Nanobody design against a Bdellovibrionota PqqD family protein

The target is a PqqD family protein from Bdellovibrionota, possibly just one domain of it. The site spans strands, loops and neighbouring helices.

Target sequence: MKLNANIAFNKVNDDEIKVLKLDDDNNVYTLEKYVAHVFEMVSNGDEVPAIKKKISEQLKSKSEKEIDAFLSSTMDEFQKLGFFE

Starting nanobody (VHH): QVQLQESGGGLVQAGGSLRLSCAASGRTLSDYAIGWFRQAPGKEREFVAAIRWSGGSTYDADSVKGRFAISRDNAKNTVYLQMNSLKPEDTAVYYCAALNPYIISTNPRDYDYWGQGTQVTVSS

Predicted complex (target, then binder):
């Protein structure tokens, strides 16, 4: 997946990313924790298996089915928000 | 689906204080981040403040920083907006809205669930 051209981001720390839509001053986003990690890996071109492995290490109390649902929902949210093409 | 209900609005003199409540039903607030927005007559709906369920992180618009504080009461499934040092410019209908628990957005169009709003009027 590829970032849309109107998206800029800044990594504030390991668990926080600020995302801005460059064509709308009212579209500021703060992504936290697991969602920030997924965003960063997708923006770096990582594939779902690598992302799933990383998130599974962070969410050790969650089943594989729960991790898959979290990733699917997160990717759908990113599409809805227009972060990636 | 979550259902949201604001309360606590009213008429107050400049320099006064009000506390707004946003009560959730149908789902727990742990499934959402909660944002407060306001809309003055003739203006677009604007971001005021937001709180993330876990971790307690809060976010404020510059126009209210230092004057408004957002908090939550998990047992009551309720988010509060404490408004201090109120100004006539704070007059608006205040809405609470819900989004993904790990994403804070200042864009009202990104929020799927909205309360009906509560009127705040600040007289000089």
């Amino acid at each position: 997946m590829k970032l849309n051209a109107n998206i800029a981001f800044n990594k504030v720390n390991d668990d926080e990313i600020k995302v801005l839509k460059l064509d709308d001053d009212n579209n500021v986003y703060t992504l936290e924790k697991y969602v920030a990690h997924v965003f960063e890996m997708v923006s770096n071109g990582d594939e779902v298996p690598a992302i799933k492995k990383k998130i599974s290490e962070q969410l050790k109390s969650k089943s594989e089915k729960e991790i898959d649902a979290f990733l699917s929902s997160t990717m759908d949210e990113f599409q809805k928000l227009g972060f990636f093409e | 689906q979550v259902q949201l209900q604001e309360s606590g609005g009213g008429l107050v003199q400049a320099g006064g204080s009000l506390r707004l409540s946003c009560a959730a039903s149908g789902r727990t607030l742990s499934d959402y981040a909660i944002g407060w927005f306001r809309q003055a007559p003739g203006k677009e709906r604007e971001f005021v403040a937001a709180i993330r369920w876990s971790g307690g992180s809060t976010y404020d618009a510059d126009s209210v920083k230092g004057r408004f504080a957002i908090s939550r009461d998990n047992a009551k499934n309720t988010v509060y907006l404490q408004m201090n040092s109120l100004k006539p410019e704070d007059t608006a209908v205040y809405y609470c809205a819900a989004l993904n628990p790990y994403i804070i957005s200042t864009n009202p169009r990104d929020y799927d669930y909205w309360g009906q709003g509560t009127q705040v009027t600040v007289s000089s």

All structures and binding effects here come from computational prediction, not measurement. Numbering is sequential along each chain, and residues are the binder's unless labelled as the target's.

Initially, CDR3 hydrogen-bonds along the backbone of target Val28, Thr30 and Glu32, while CDR2 meets the target Glu32 side chain. Each mutant is built on, and compared with, the best design so far, called the incumbent.

Mutant 1. With p.Arg52Ile, p.Ile103Lys and p.Ser105Ala, the modelled interface deteriorates. In CDR2, isoleucine cannot keep Arg52's salt bridge to target Glu32. In CDR3, lysine brings charge to where Ile103 packs against target Leu31, Val35 and Leu81, probably a poor match. No reliable pose emerges, so this explanation is inferred from the incumbent's contacts.

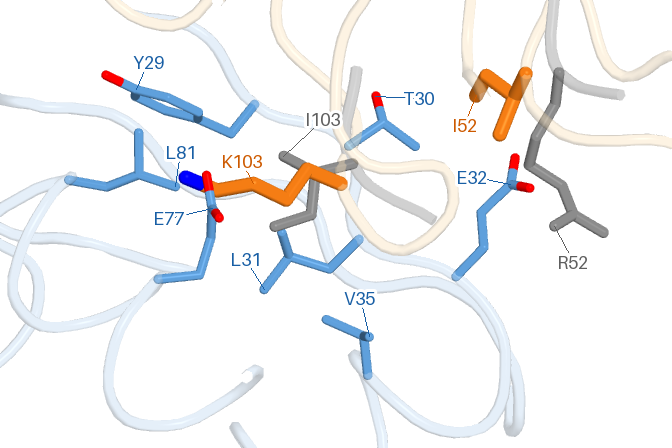
p.Ile103Lys and p.Arg52Ile overlaid on the earlier pose near target Leu31, Glu32 and Val35, with old side chains gray, new ones orange and target residues blue. Here and below, any dashes link polar atoms that lie close in one sampled model; the text follows the consensus of the predictions, so the two can differ.

Mutant 2. The CDR3 combination p.Asn100Tyr, p.Thr106Trp and p.Asp110Phe underperforms in silico. Thr106 hydrogen-bonds to the backbone of target Asn26 and Val28, and Asp110 to target Tyr29. Bulky aromatics may disrupt these polar contacts, though their placement is uncertain.

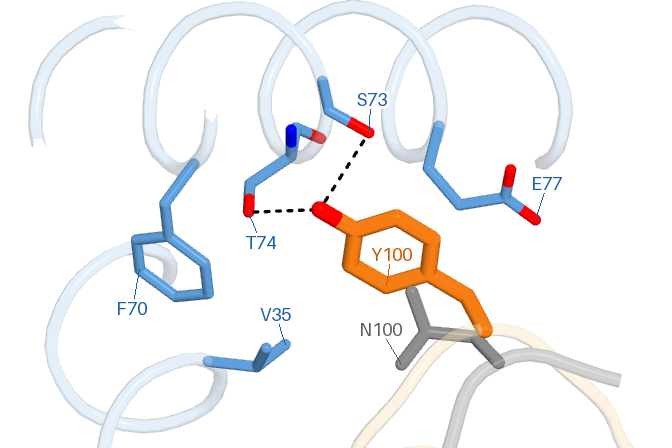
p.Asn100Tyr near target Val35 and Glu77.

Mutant 3. Together, p.Leu99Asn, p.Ile104Trp and p.Ser105Glu worsen the modelled interface. Ile104 pairs its backbone with target Thr30, and Ser105 rests against target Tyr29. Added bulk and charge could disturb this stretch of CDR3, but no dependable pose confirms it.

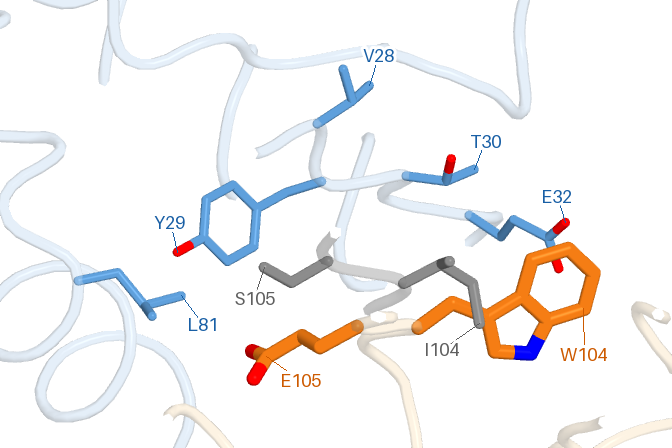
p.Ile104Trp and p.Ser105Glu near target Tyr29 and Thr30.

Mutant 4. Carrying p.Ser57Met, p.Tyr102Trp and p.Asp112Asn, this mutant underperforms in silico. Neutral asparagine cannot retain Asp112's salt bridge to target Lys80, and tryptophan enlarges the ring lying against target Lys33, Tyr34 and Val35. The new arrangement is unresolved.

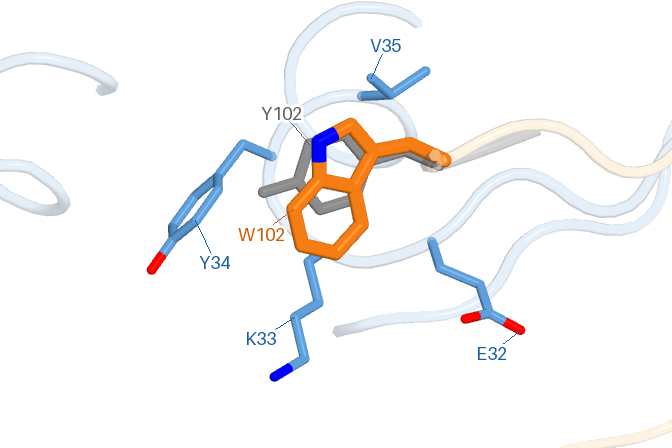
p.Tyr102Trp beside target Lys33, Tyr34 and Val35.

Mutant 5. After p.Tyr59Leu and p.Tyr102Phe, the modelled interface deteriorates and its geometry becomes uncertain. Both substitutions remove a hydroxyl. Losing the one on Tyr59, in CDR2, plausibly matters because it hydrogen-bonds to target Glu32.

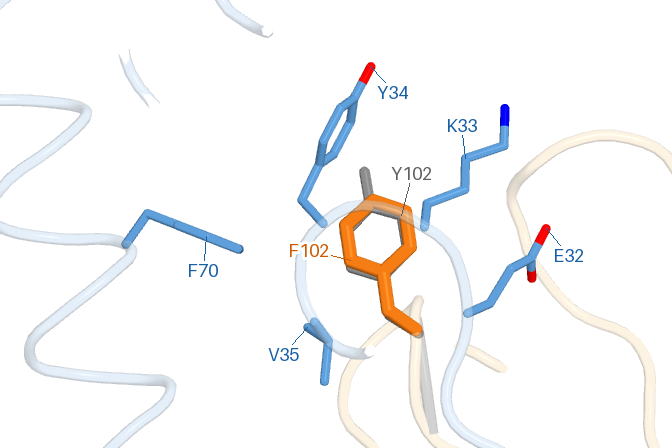
p.Tyr102Phe beside target Glu32, Tyr34 and Val35.

Mutant 6. Substitutions p.Tyr59Val, p.Leu99Glu and p.Asp110Asn fare worse in silico. Valine cannot supply Tyr59's hydrogen bond, and position 99, which grazes target Glu77, becomes a potentially repelling acid. Asparagine might still bond to target Tyr29, but the pose is too uncertain to tell.

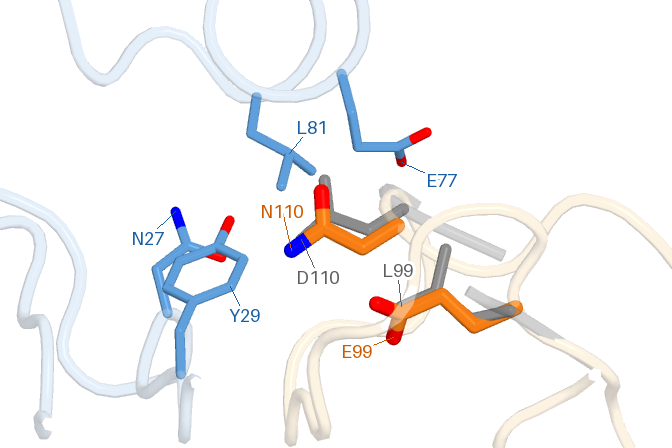
p.Asp110Asn and p.Leu99Glu overlaid on the earlier pose near target Tyr29 and Glu77.

Mutant 7. With p.Arg52Tyr, p.Ser105Ile and p.Asp110Leu, the modelled interface deteriorates sharply. No credible pose results. Giving up both the salt bridge to target Glu32 and the side-chain hydrogen bond to target Tyr29 may cost more than hydrophobic bulk can repay.

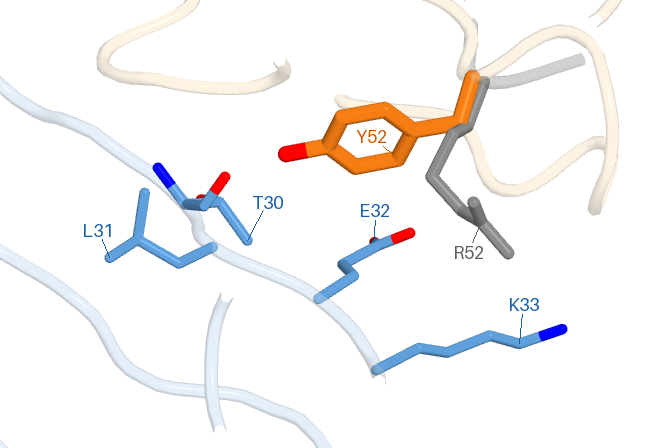
p.Arg52Tyr overlaid on the earlier pose near target Glu32 and Lys33.

Mutant 8. The CDR3 set p.Ser105Val, p.Asp110Tyr and p.Asp112Glu underperforms in silico, with no settled pose. Glutamate preserves the charge facing target Lys80 but lengthens its reach. The other two substitutions enlarge residues touching target Tyr29, possibly crowding it.

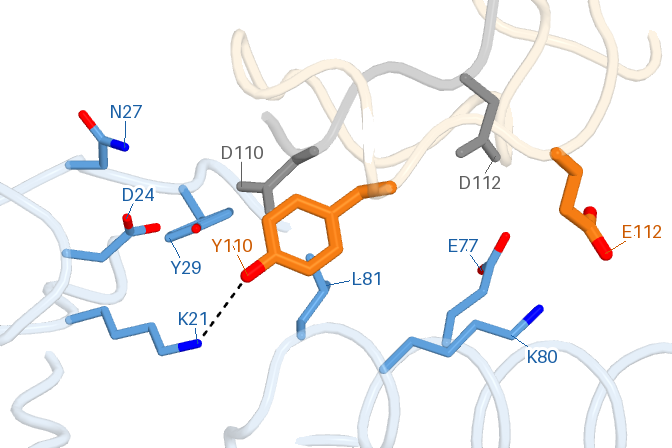
p.Asp110Tyr and p.Asp112Glu near target Tyr29 and Lys80.

Mutant 9. With p.Ser57Arg, p.Tyr102Arg and p.Tyr111Trp, the modelled interface improves. In CDR2, Ser57 only brushed target Glu32, whereas Arg57 forms salt bridges with it and target Glu16, despite the nearby positive charge of target Lys18. Arg102 gives up the tyrosine's contacts with target Glu32, Lys33 and Tyr34, keeps target Val35 and hydrogen-bonds to target Ser73. Position 111 makes no steady contact before or after.

Elsewhere, Ile103 gains packing on target Tyr29 and Phe78, and Tyr59 on target Glu32, while Arg52 and Asp110 lose some packing and Thr106 loses its bond to target Asn26. Better charge pairing probably helps, although no substitution is tested alone. All three carry forward in the new incumbent.

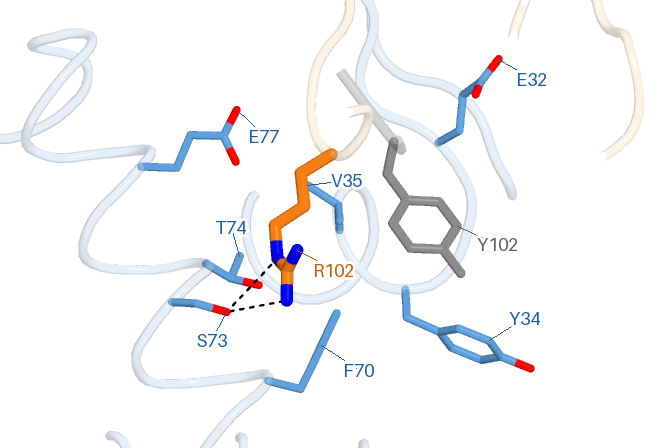
p.Tyr102Arg near target Val35, Ser73 and Glu77.

Mutant 10. Pairing p.Tyr59Arg with p.Thr106Ala underperforms badly in silico and leaves the pose undefined. Arginine could complement target Glu32, but Arg52 and Arg57 already do, and Tyr59's ring against target Thr30 is gone. Alanine lacks the hydroxyl Thr106 offers around target Asn27 and Val28.

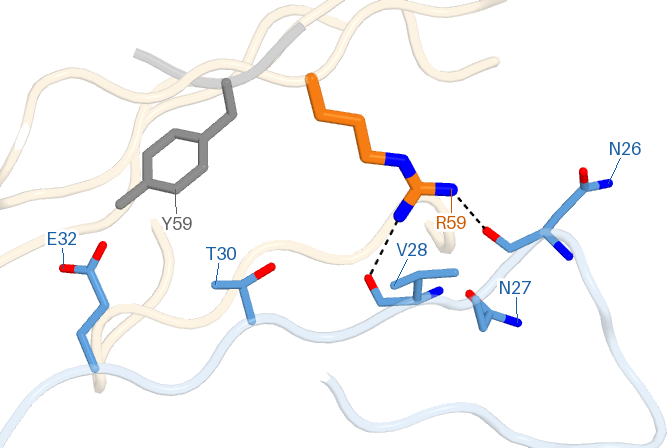
p.Tyr59Arg near target Thr30 and Glu32.

Mutant 11. The modelled interface deteriorates greatly with p.Arg57Ser, p.Tyr59Ser and p.Thr106Gly. These remove the arginine bridging target Glu16 and Glu32, the adjacent aromatic ring and the threonine hydroxyl. The small replacements probably leave too little contact, and none can be placed reliably.

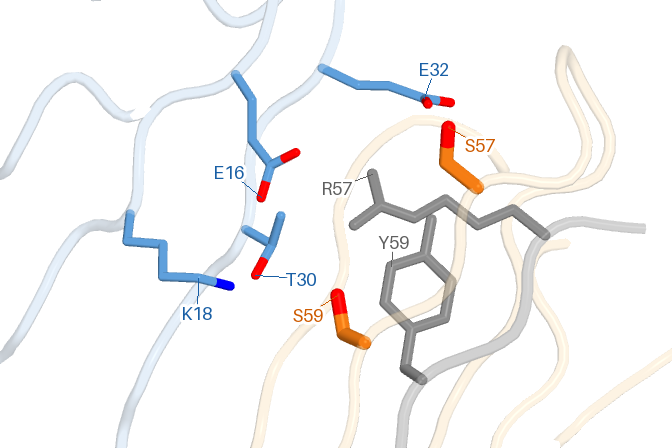
p.Arg57Ser and p.Tyr59Ser near target Glu16, Thr30 and Glu32.

Mutant 12. Combining p.Tyr59Leu and p.Asn107Thr proves far worse in silico. Leucine again cannot hydrogen-bond to target Glu32, and branched threonine may alter how position 107 sits against target Asn27. Without a trustworthy pose, both remain conjecture.

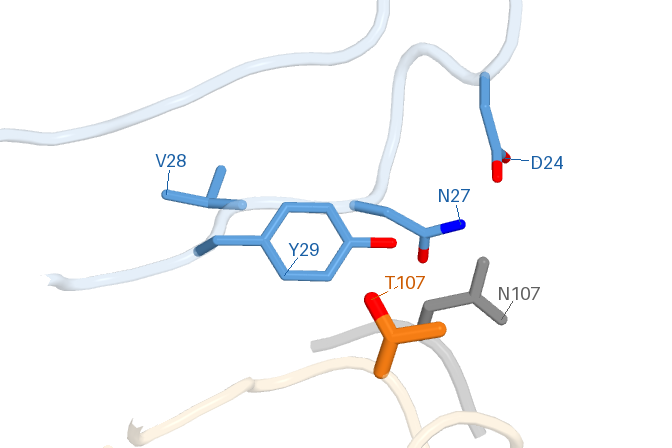
p.Asn107Thr near target Asn27.

Mutant 13. With p.Arg52Lys, p.Arg102Tyr and p.Thr106Leu, the modelled interface deteriorates severely and no pose is convincing. Lysine retains the charge facing target Glu32, but leucine has no hydroxyl to replace that of Thr106. Restoring tyrosine may also forfeit Arg102's bond to target Ser73.

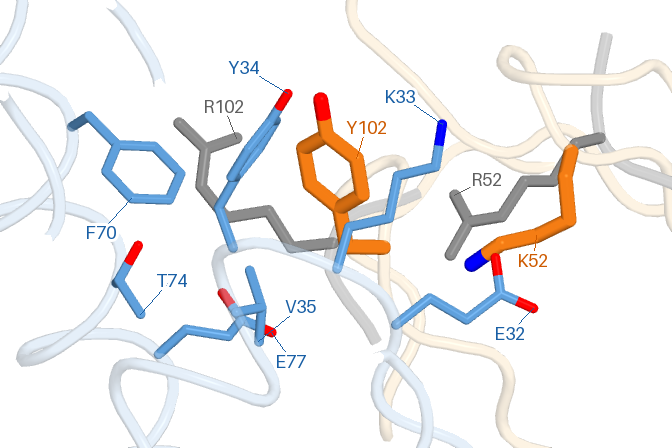
p.Arg102Tyr and p.Arg52Lys near target Glu32, Val35 and Glu77.

Mutant 14. The pair p.Ile104Leu and p.Asp110Pro falls far behind in silico, and its placement is doubtful. Leucine could in principle keep the backbone bond to target Thr30. Proline lacks the carboxylate that bonds to target Tyr29 and may also distort CDR3.

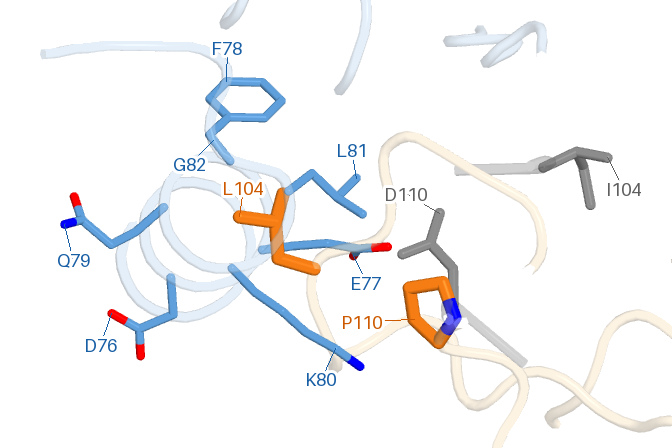
p.Ile104Leu and p.Asp110Pro overlaid on the earlier pose, with target Glu77, Lys80 and Leu81.

Mutant 15. Introducing p.Ile103Asn, p.Ser105His and p.Asn107Leu makes the modelled interface much worse. Ile103 occupies a largely hydrophobic patch including target Tyr29, Leu31, Val35, Phe78 and Leu81. Polar asparagine probably suits it poorly, as lysine may have, though the pose is again unresolved.

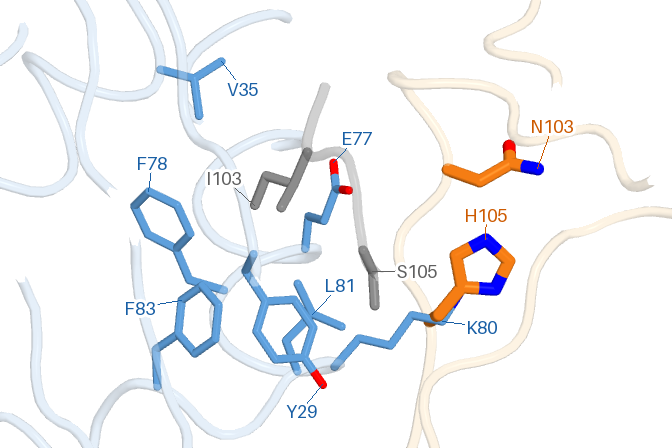
p.Ile103Asn and p.Ser105His overlaid on the earlier pose near target Tyr29, Phe78 and Leu81.

Mutant 16. With p.Tyr59Ala and p.Asn100Ser, the design underperforms heavily in silico and lacks a firm pose. Asn100 has no steady contact, so the likelier cause is losing Tyr59's packing and hydrogen bond at target Thr30 and Glu32.

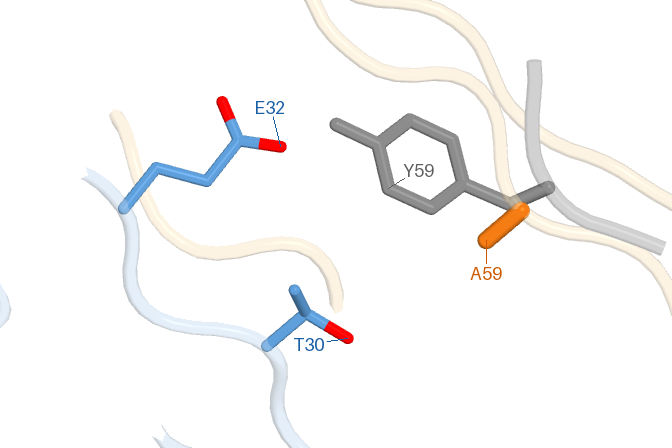
p.Tyr59Ala beside target Thr30 and Glu32.

Mutant 17. Under p.Asp31Thr and p.Arg102Leu, the modelled interface deteriorates markedly. Asp31, in CDR1, has no lasting contact. Leucine might still touch target Val35 but cannot replace Arg102's hydrogen bond to target Ser73. Its position is not established.

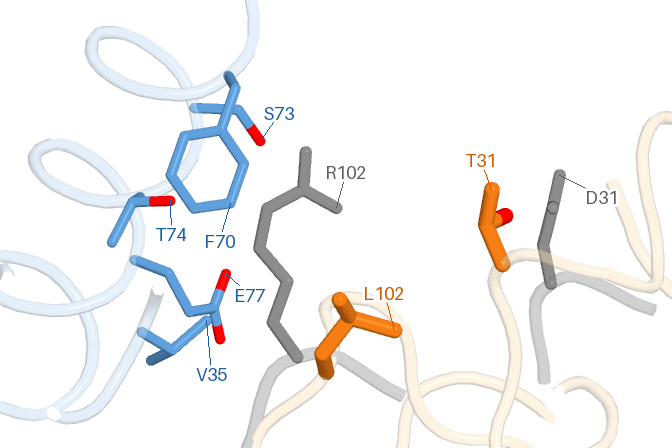
p.Arg102Leu near target Val35 and Ser73.

Mutant 18. With p.Asp31Ile and p.Pro101Leu, the design far outperforms the incumbent in silico. Pro101 in CDR3 made no steady contact, whereas Leu101 packs against target Glu77 and Leu81. Arg102 gains a salt bridge to target Glu77, while Ile103 stops packing on that residue. Replacing proline may let the loop settle against the helix. Ile31 makes no steady contact, so the contacts cannot explain any share it has. Both substitutions are kept.

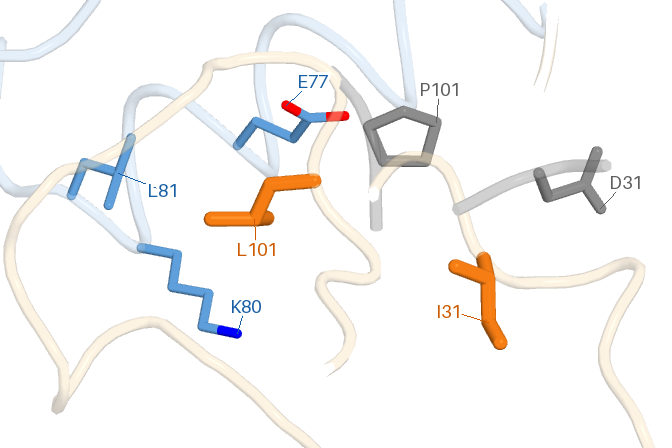
p.Pro101Leu and p.Asp31Ile, with the old binder overlaid on the new pose and target Glu77, Lys80 and Leu81 drawn.

Mutant 18 is the best design overall, carrying p.Asp31Ile, p.Ser57Arg, p.Pro101Leu, p.Tyr102Arg and p.Tyr111Trp. Its interface is confidently modelled and far outperforms the start in silico.

Final sequence: QVQLQESGGGLVQAGGSLRLSCAASGRTLSIYAIGWFRQAPGKEREFVAAIRWSGGRTYDADSVKGRFAISRDNAKNTVYLQMNSLKPEDTAVYYCAALNLRIISTNPRDWDYWGQGTQVTVSS

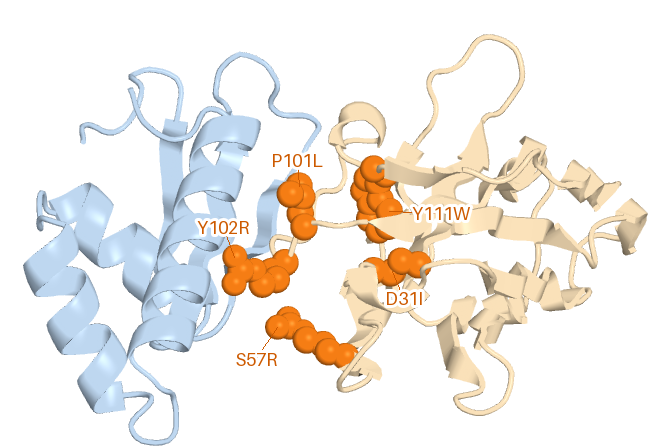
The final complex, with the target pale blue, the binder pale orange and side chains differing from the start as orange spheres.

Although substitutions are only tested in combination, the predictions favor a consistent pattern. In CDR2, Arg52 and Arg57 supply positive charge for target Glu32, with Arg57 also reaching target Glu16, and Tyr59 adds a ring and a hydroxyl. In CDR3, hydrophobic Leu101 and Ile103 cover target Leu81 and the neighbouring patch, while long, basic Arg102 engages target Ser73, Thr74 and Glu77. Ile104 and Thr106 pair with the target strand's backbone, small Ser105 and Asp110 meet target Tyr29, Thr106 and Asn107 contact target Asn27, and acidic Asp112 faces target Lys80. The predictions disfavor combinations that replace Tyr59, put polar side chains at 103, enlarge 105, or remove the Thr106 hydroxyl or the Asp110 carboxylate.